A Nanobody on 4-Carboxymuconolactone Decarboxylase: A Case Study in Recognition

One glutamate stands out in this site. It is the only acidic residue in a patch made mostly of greasy helix surface, and it sits on a loop beside an asparagine and a threonine that open the next helix. A binder here must cover a broad hydrophobic area while also answering one negative charge and a few polar groups.

The target is bacterial 4-carboxymuconolactone decarboxylase, an enzyme of aromatic compound breakdown; the sequence shown may be one domain of it. The binder is a nanobody, and both chains are numbered sequentially as shown. All structures and outcomes here are computed, not measured: they are plausible, but no experiment has checked them.

Target: MTEGEAMSDSNRRARGAAMLQKVYAGIVPVPPEGKSAFADLMLEQLFAEVWTREALSVRDRRLLTMGVIAALGETNTWGIQVRAALANGELTAEQAREALIHLAQYAGYPRASGLLPVTEEAIAAANDAKS

Starting design: QVQLQESGGGLVQAGGSLRLSCAASGSFFFIIGAGWYRQAPGKQRELVAHSSNFGSPKYADSVKGRFTISRDNAKNTVYLQMNSLKPEDTAVYYCNALVLLGLISTRDYWGQGTQVTVSS

The glutamate is E74 of the target, next to N76 and T77. The greasy surface includes the target's F38, M42, L43, L46, F47, I69 and I80, with the loop residues I27, V28, P29 and P31 at one edge and R83 adding a positive charge. In the starting design, CDR1 and CDR2 of the binder lie largely against the edge loop and I80, while CDR3 reaches both the greasy helices and the E74 corner.

Trial 1. The substitution is N53V, in the binder's CDR2. Predicted binding is stronger, and V53 is carried forward. N53 makes a side-chain hydrogen bond to the backbone of the target's I27 and also rests against that residue. V53 gives up the hydrogen bond but keeps the contact, and neighboring F54 now reaches the target's I80. A plausible reason is that a nonpolar side chain suits the greasy I27 better than an amide does.

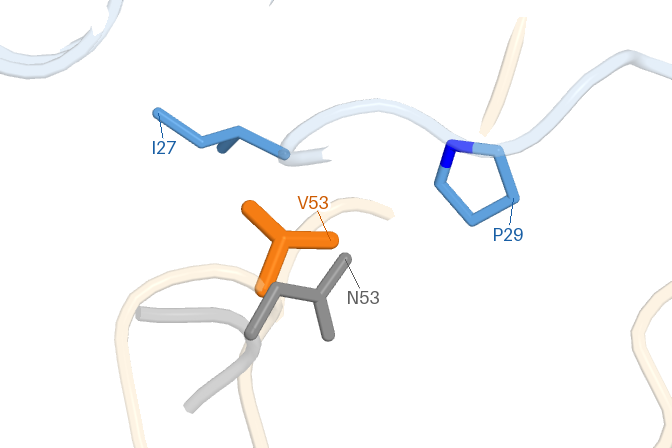
N53V, with the old side chain in gray, the new one in orange and the target's I27 and P29 in blue. These views use one predicted model apiece and draw its polar contacts as dashes; some don't hold up in repeat predictions, and the text doesn't count them.

Trial 2. Two substitutions come together: F54H in CDR2 and L98R in CDR3. The pair is expected to be a much weaker binder, so the parent stays. In the parent, F54 lies against the target's I80 and R83, and L98 against the target's N76. The model does not settle on a placement for the variant, so its contacts cannot be read. Both changes put polar or charged groups where greasy ones were, which may be costly, but the two effects are not separated.

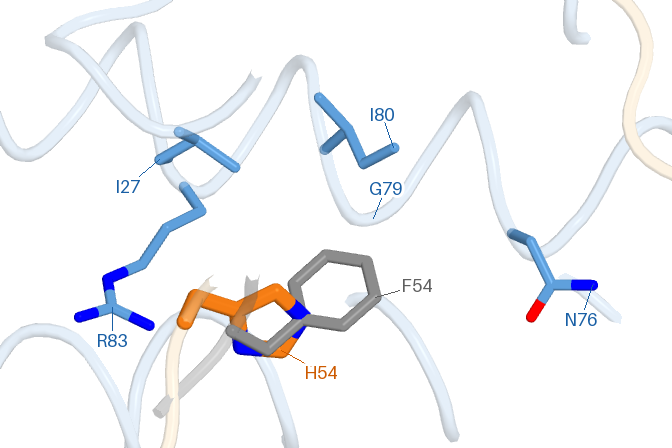
F54H, shown with the target's I27, N76, G79, I80 and R83.

Trial 3. I104S and T106H, both in CDR3, are made together. They are expected to reduce affinity greatly, and the parent is kept. I104 nestles against the target's I69 and E74, and its backbone hydrogen-bonds to T77. T106 bonds to E74 through its backbone and also hydrogen-bonds to N76. The variant's pose is uncertain. Serine offers far less greasy surface than isoleucine, a likely part of the loss, though histidine's share is unknown.

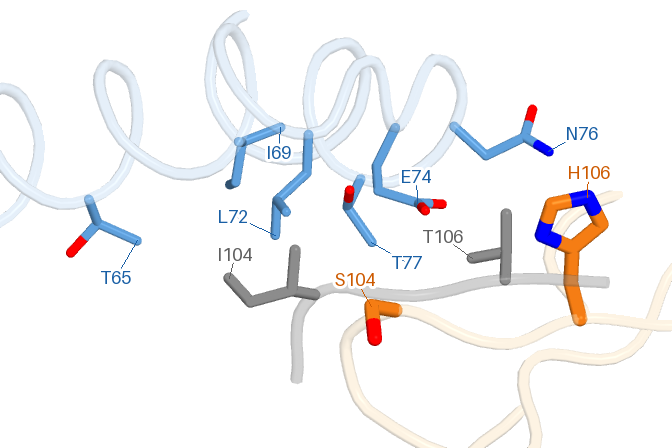
I104S and T106H, shown with the target's T65, I69, L72, E74, N76 and T77.

Trial 4. The substitution is L103Y, in CDR3. Predicted binding is weaker, and the parent keeps L103. That leucine sits against the target's M42 and F47, on the greasy helix surface. Where the tyrosine would settle is unclear from the model. Tyrosine is considerably larger than leucine, so one likely explanation is that the space here does not easily admit it.

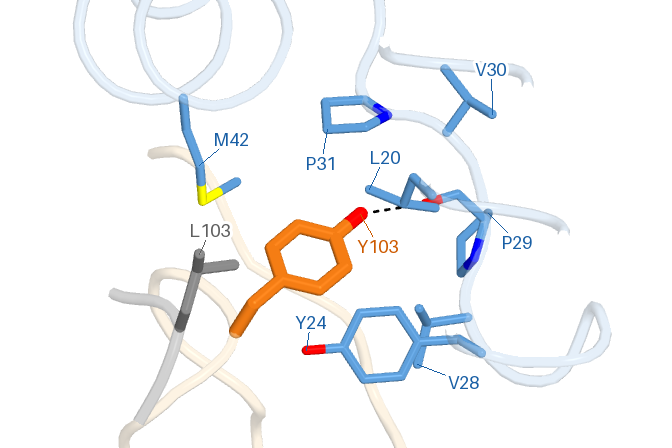
L103Y, shown with the target's L20, Y24, V28, P29, V30, P31 and M42.

Trial 5. I32Q in CDR1 is paired with T106L in CDR3. The double variant is expected to be a much weaker binder than the parent, which is retained. I32 touches the target's I80, a greasy pairing that glutamine's polar amide would probably serve less well. T106 holds E74 and N76 by hydrogen bonds, and leucine's side chain cannot form one. No reliable pose emerges, and the blame cannot be divided.

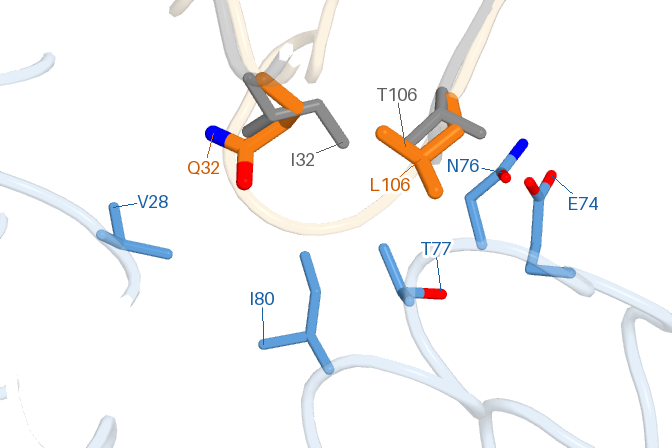
T106L and I32Q, laid onto the parent's pose, with the target's V28, E74, N76, T77 and I80.

Trial 6. The substitutions are F29V in CDR1 and T106N in CDR3. Together they are expected to reduce affinity greatly; the parent is unchanged. F29 spreads over the target's P31, A39 and M42, and valine has much less surface to cover them. T106 is the residue bonded to E74 and N76. The variant's arrangement is not resolved, so the loss of aromatic surface is only a candidate cause.

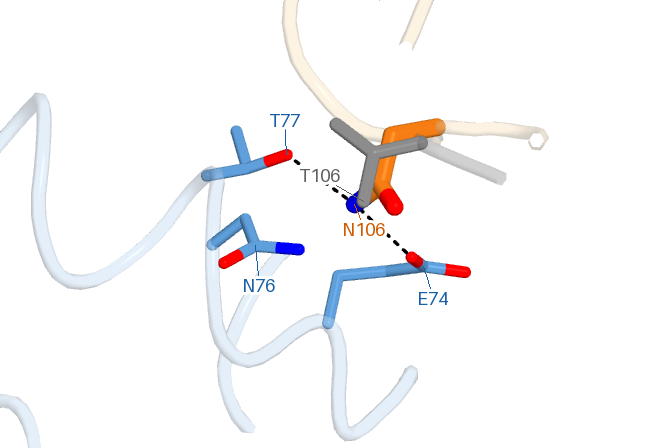
T106N, shown with the target's E74, N76 and T77.

Trial 7. I32R in CDR1 and L98T in CDR3 are introduced as a pair. Predicted binding is much weaker, and the parent holds. The original side chains meet the target's I80 and N76 respectively. Arginine brings a charge to the neighborhood of a greasy isoleucine, which probably hurts, while threonine is smaller and more polar than leucine. The model gives no dependable placement, and neither change is tested alone.

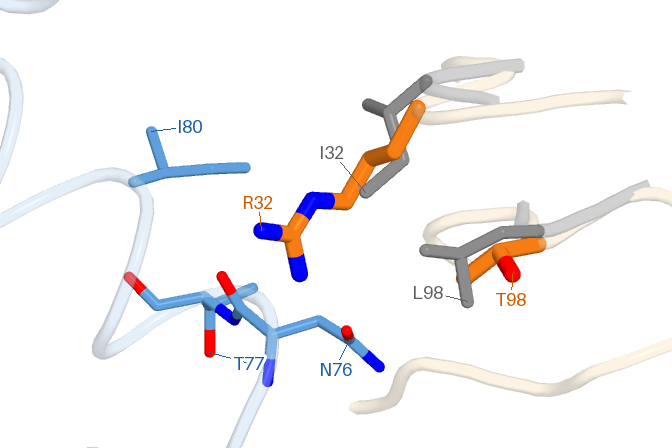
I32R and L98T, laid onto the parent's pose, with the target's N76, T77 and I80.

Trial 8. F30V in CDR1 is combined with L103N in CDR3. The pair is expected to enhance affinity greatly, and it becomes the new parent. V30 keeps the contact with the target's P29 and adds P31. N103 stays against M42 but exchanges F47 for L46. Elsewhere, the binder's F29 gains L43, and its own framework N76 meets the target's P32. The smaller side chains may let the loops sit closer, but the trial does not show which substitution matters more.

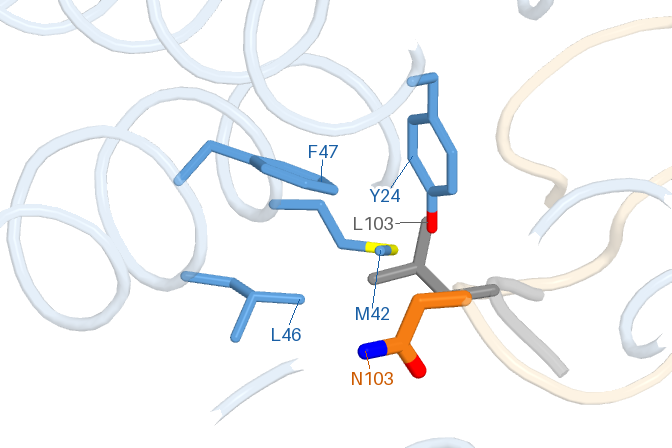
L103N, shown with the target's Y24, M42, L46 and F47.

Trial 9. The substitution is T106H, in CDR3. It is expected to be a weaker binder than the parent, which stays in place. Locally, H106 appears to do more: it keeps the backbone bond to E74, adds a side-chain hydrogen bond to E74 while still bonding to N76, and touches T77 as well. Yet binder S105 loses its hydrogen bond to E74, and N103 leaves L46. One reading is that the bulkier ring crowds its neighbors; the contacts alone do not settle it.

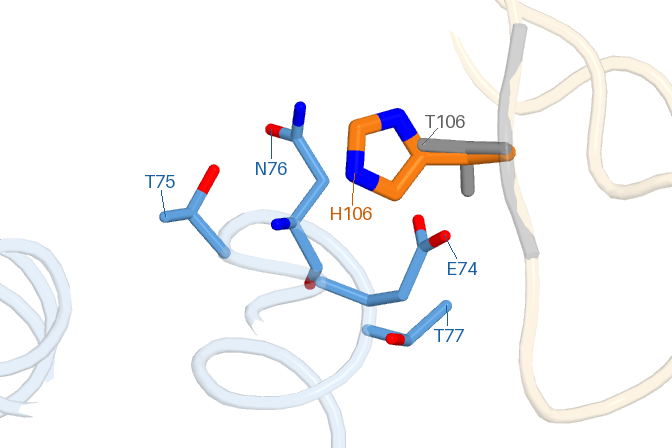
T106H, shown with the target's E74, T75, N76 and T77.

Trial 10. Two CDR3 substitutions, G102T and T106A, are made together. Predicted binding is stronger, and both are carried forward. G102 only grazes the target's F38 and M42, whereas T102 rests squarely on F38. A106 loses the contacts with N76 but keeps the backbone hydrogen bond to E74. N103 now hydrogen-bonds to the target's Y24 and swaps L46 for F47. The added side chain on F38 is a reasonable source of the gain, though the pair leaves this unproven.

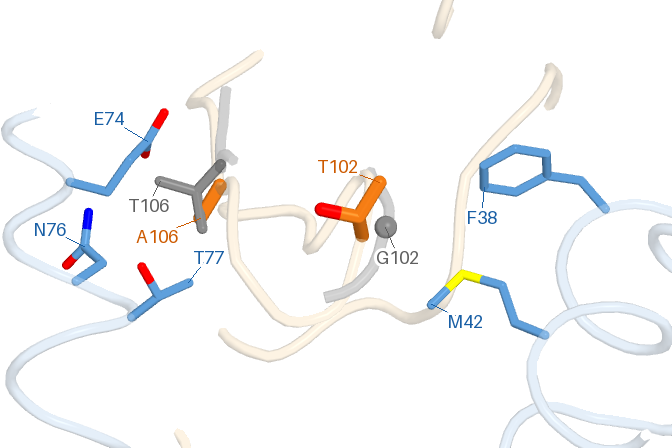
T106A and G102T, shown with the target's F38, M42, E74, N76 and T77.

Trial 11. The substitution is L101R, in CDR3. Predicted binding is about the same, and the parent is kept. Leucine and arginine alike make only slight contact with the target's F38 and M42, although F29 gains a contact with F47. With so little of this side chain engaged, a change from greasy to charged probably has little to act on.

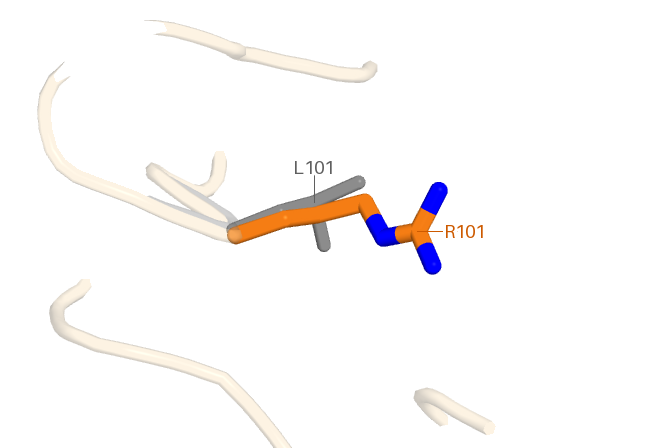
L101R, with no target residue close enough to be drawn.

Trial 12. The substitution is F54Y, in CDR2. It is expected to reduce affinity, so F54 remains in the parent. F54 lies on the target's I80 and R83, and its backbone hydrogen-bonds to R83. Y54 keeps the side-chain contacts, adds N76, G79 and V118, and hydrogen-bonds to N76, but the backbone bond to R83 is gone. That loss may outweigh the gains, though the contact picture as a whole does not clearly predict a weaker binder.

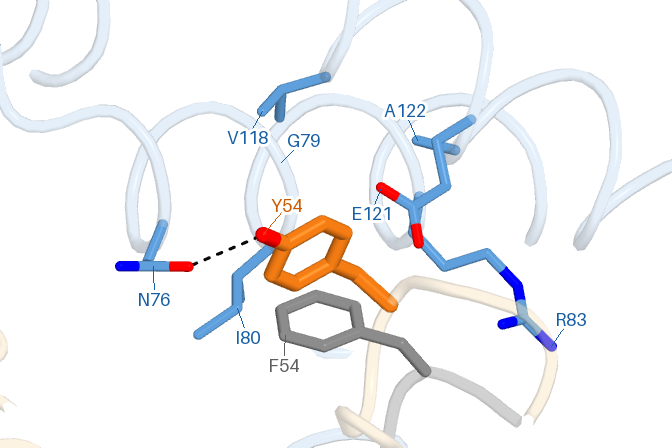
F54Y, shown with the target's N76, G79, I80, R83, V118, E121 and A122.

Trial 13. F54M in CDR2 is joined by S105V in CDR3. The double variant is expected to bind about as well as the parent, which is not replaced. M54 reproduces everything F54 does with I80 and R83, including the backbone hydrogen bond. V105 trades serine's hydrogen bond to E74 for simple contact with it. Methionine is also large and nonpolar, which fits its apparent tolerance, but opposing small effects could be hidden in the pair.

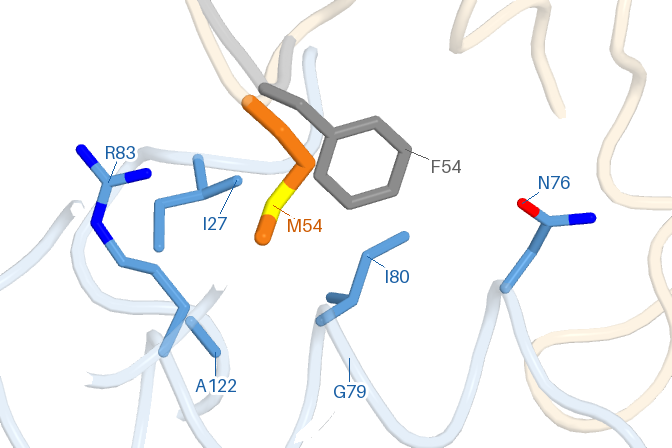
F54M, shown with the target's I27, N76, G79, I80, R83 and A122.

Trial 14. The substitutions are F28P in CDR1 and F54L in CDR2. Predicted binding is much weaker, and the parent stands. F28 has only light contact with the target's S36, F38 and A39, and P28 has none that lasts. L54 still meets R83 but loses I80 and the backbone bond to R83. Binder N103 also loses its hydrogen bond to Y24. Leucine's smaller surface may explain the missing I80 contact; the overall loss belongs to the pair.

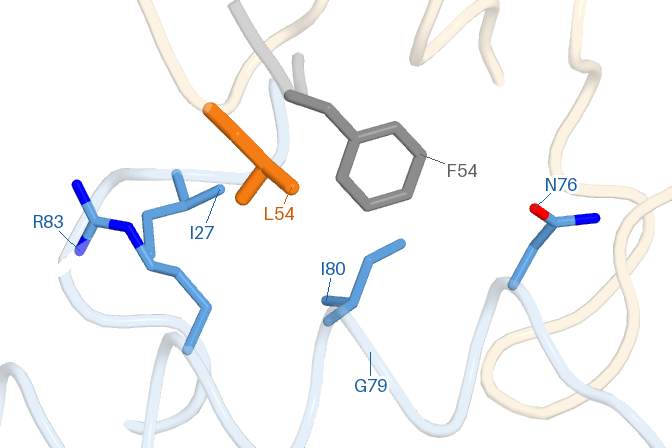
F54L, shown with the target's I27, N76, G79, I80 and R83.

Trial 15. L98I and R107T, both in CDR3, are changed together. They are expected to reduce affinity greatly, leaving the parent as it was. I98 retains only a faint touch on the target's N76. R107 forms a salt bridge with E74, and T107 makes no lasting contact. Losing a positive charge opposite the site's one acid is a likely cost, but the change at 98 was never separated from it.

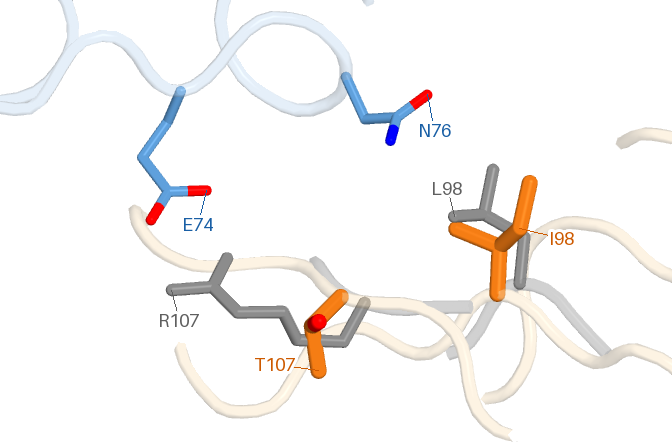
L98I and R107T, shown with the target's E74 and N76.

Trial 16. The substitution is T102G, in CDR3. Predicted binding is much weaker, and T102 is retained. Glycine falls back to slight contact with the target's F38 and M42. The backbone bond from F54 to R83 and the hydrogen bond from N103 to Y24 disappear too. Because this is a single change, it indicates that T102 matters when A106 is present. A likely reason is that glycine has no side chain to cover F38.

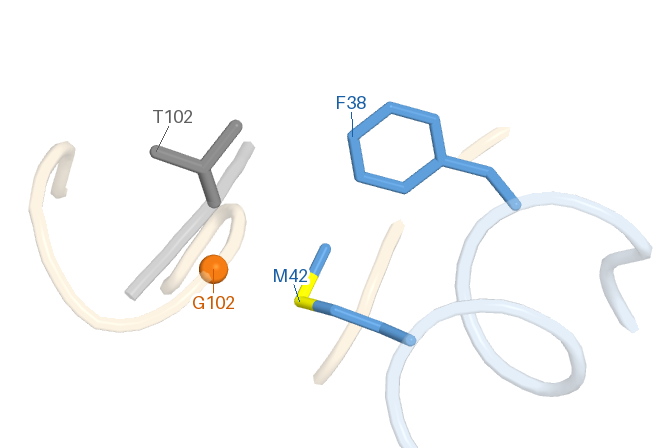
T102G, shown with the target's F38 and M42.

Trial 17. I104P and S105R, neighbors in CDR3, are substituted together. The pair is expected to be a much weaker binder, and the parent is not displaced. I104 lies against the target's I69 and bonds to T77 through its backbone; S105 hydrogen-bonds to E74. The variant has no trustworthy pose. Proline restricts the backbone and cannot donate a hydrogen bond from it, which may disturb the link to T77. Any benefit of arginine's charge near E74 does not rescue the pair.

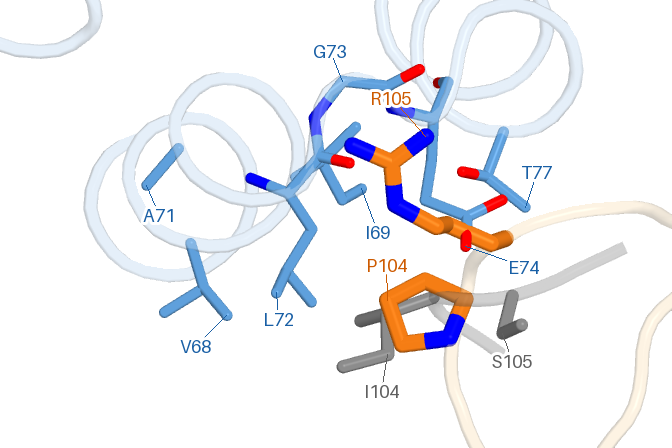
I104P and S105R, laid onto the parent's pose, with the target's V68, I69, A71, L72, G73, E74 and T77.

The overall best is the design from trial 10. It differs from the start by F30V, N53V, G102T, L103N and T106A, and its predicted binding is much stronger than the starting design's.

Final design: QVQLQESGGGLVQAGGSLRLSCAASGSFFVIIGAGWYRQAPGKQRELVAHSSVFGSPKYADSVKGRFTISRDNAKNTVYLQMNSLKPEDTAVYYCNALVLLTNISARDYWGQGTQVTVSS

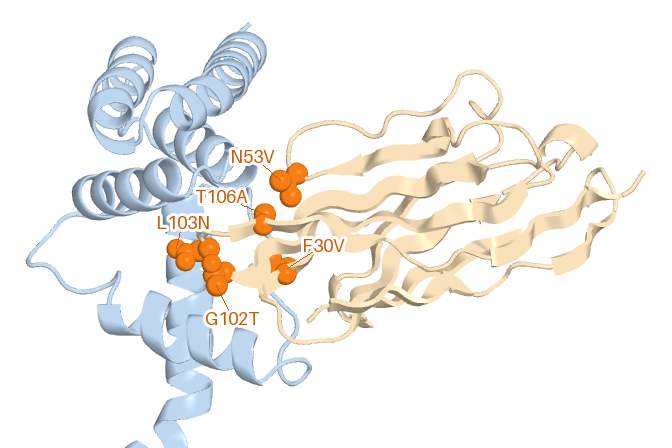
The whole final complex, with the target in pale blue, the binder in pale orange and the side chains that differ from the start as orange spheres.

What this target wants from a binder, as far as the predictions go, is greasy cover with a few well-placed polar contacts. At the edge loop, they favor a small nonpolar residue at binder position 53, against I27 and P29. Valine at 30 also belongs to the best design, though its benefit was never separated from that of N103. At 54, facing I80 and R83, they favor a large nonpolar side chain: phenylalanine serves, methionine looks tolerable, and tyrosine is disfavored.

Across F38, M42 and F47, the predictions favor F29, T102 and N103 acting together. T102 has the clearest support, since returning it to glycine alone is costly. At 103 tyrosine is disfavored, while asparagine, which can also bond to Y24, came in with a large predicted gain shared with V30.

At the E74 corner, they favor R107 for its opposite charge, though its loss was tested only alongside a change at 98. At 106 a small residue seems to suffice, since the backbone does the bonding to E74, and histidine is disfavored. I104 and L98 seem best left as they are, though every change there came with another. The serine at 105 may be replaceable by valine. Position 101 is tolerant, so it offers little to gain. The main things to avoid are polar or charged groups against the greasy surface, bulk where the loops may fit tightly, and the assumption that more contacts mean stronger predicted binding.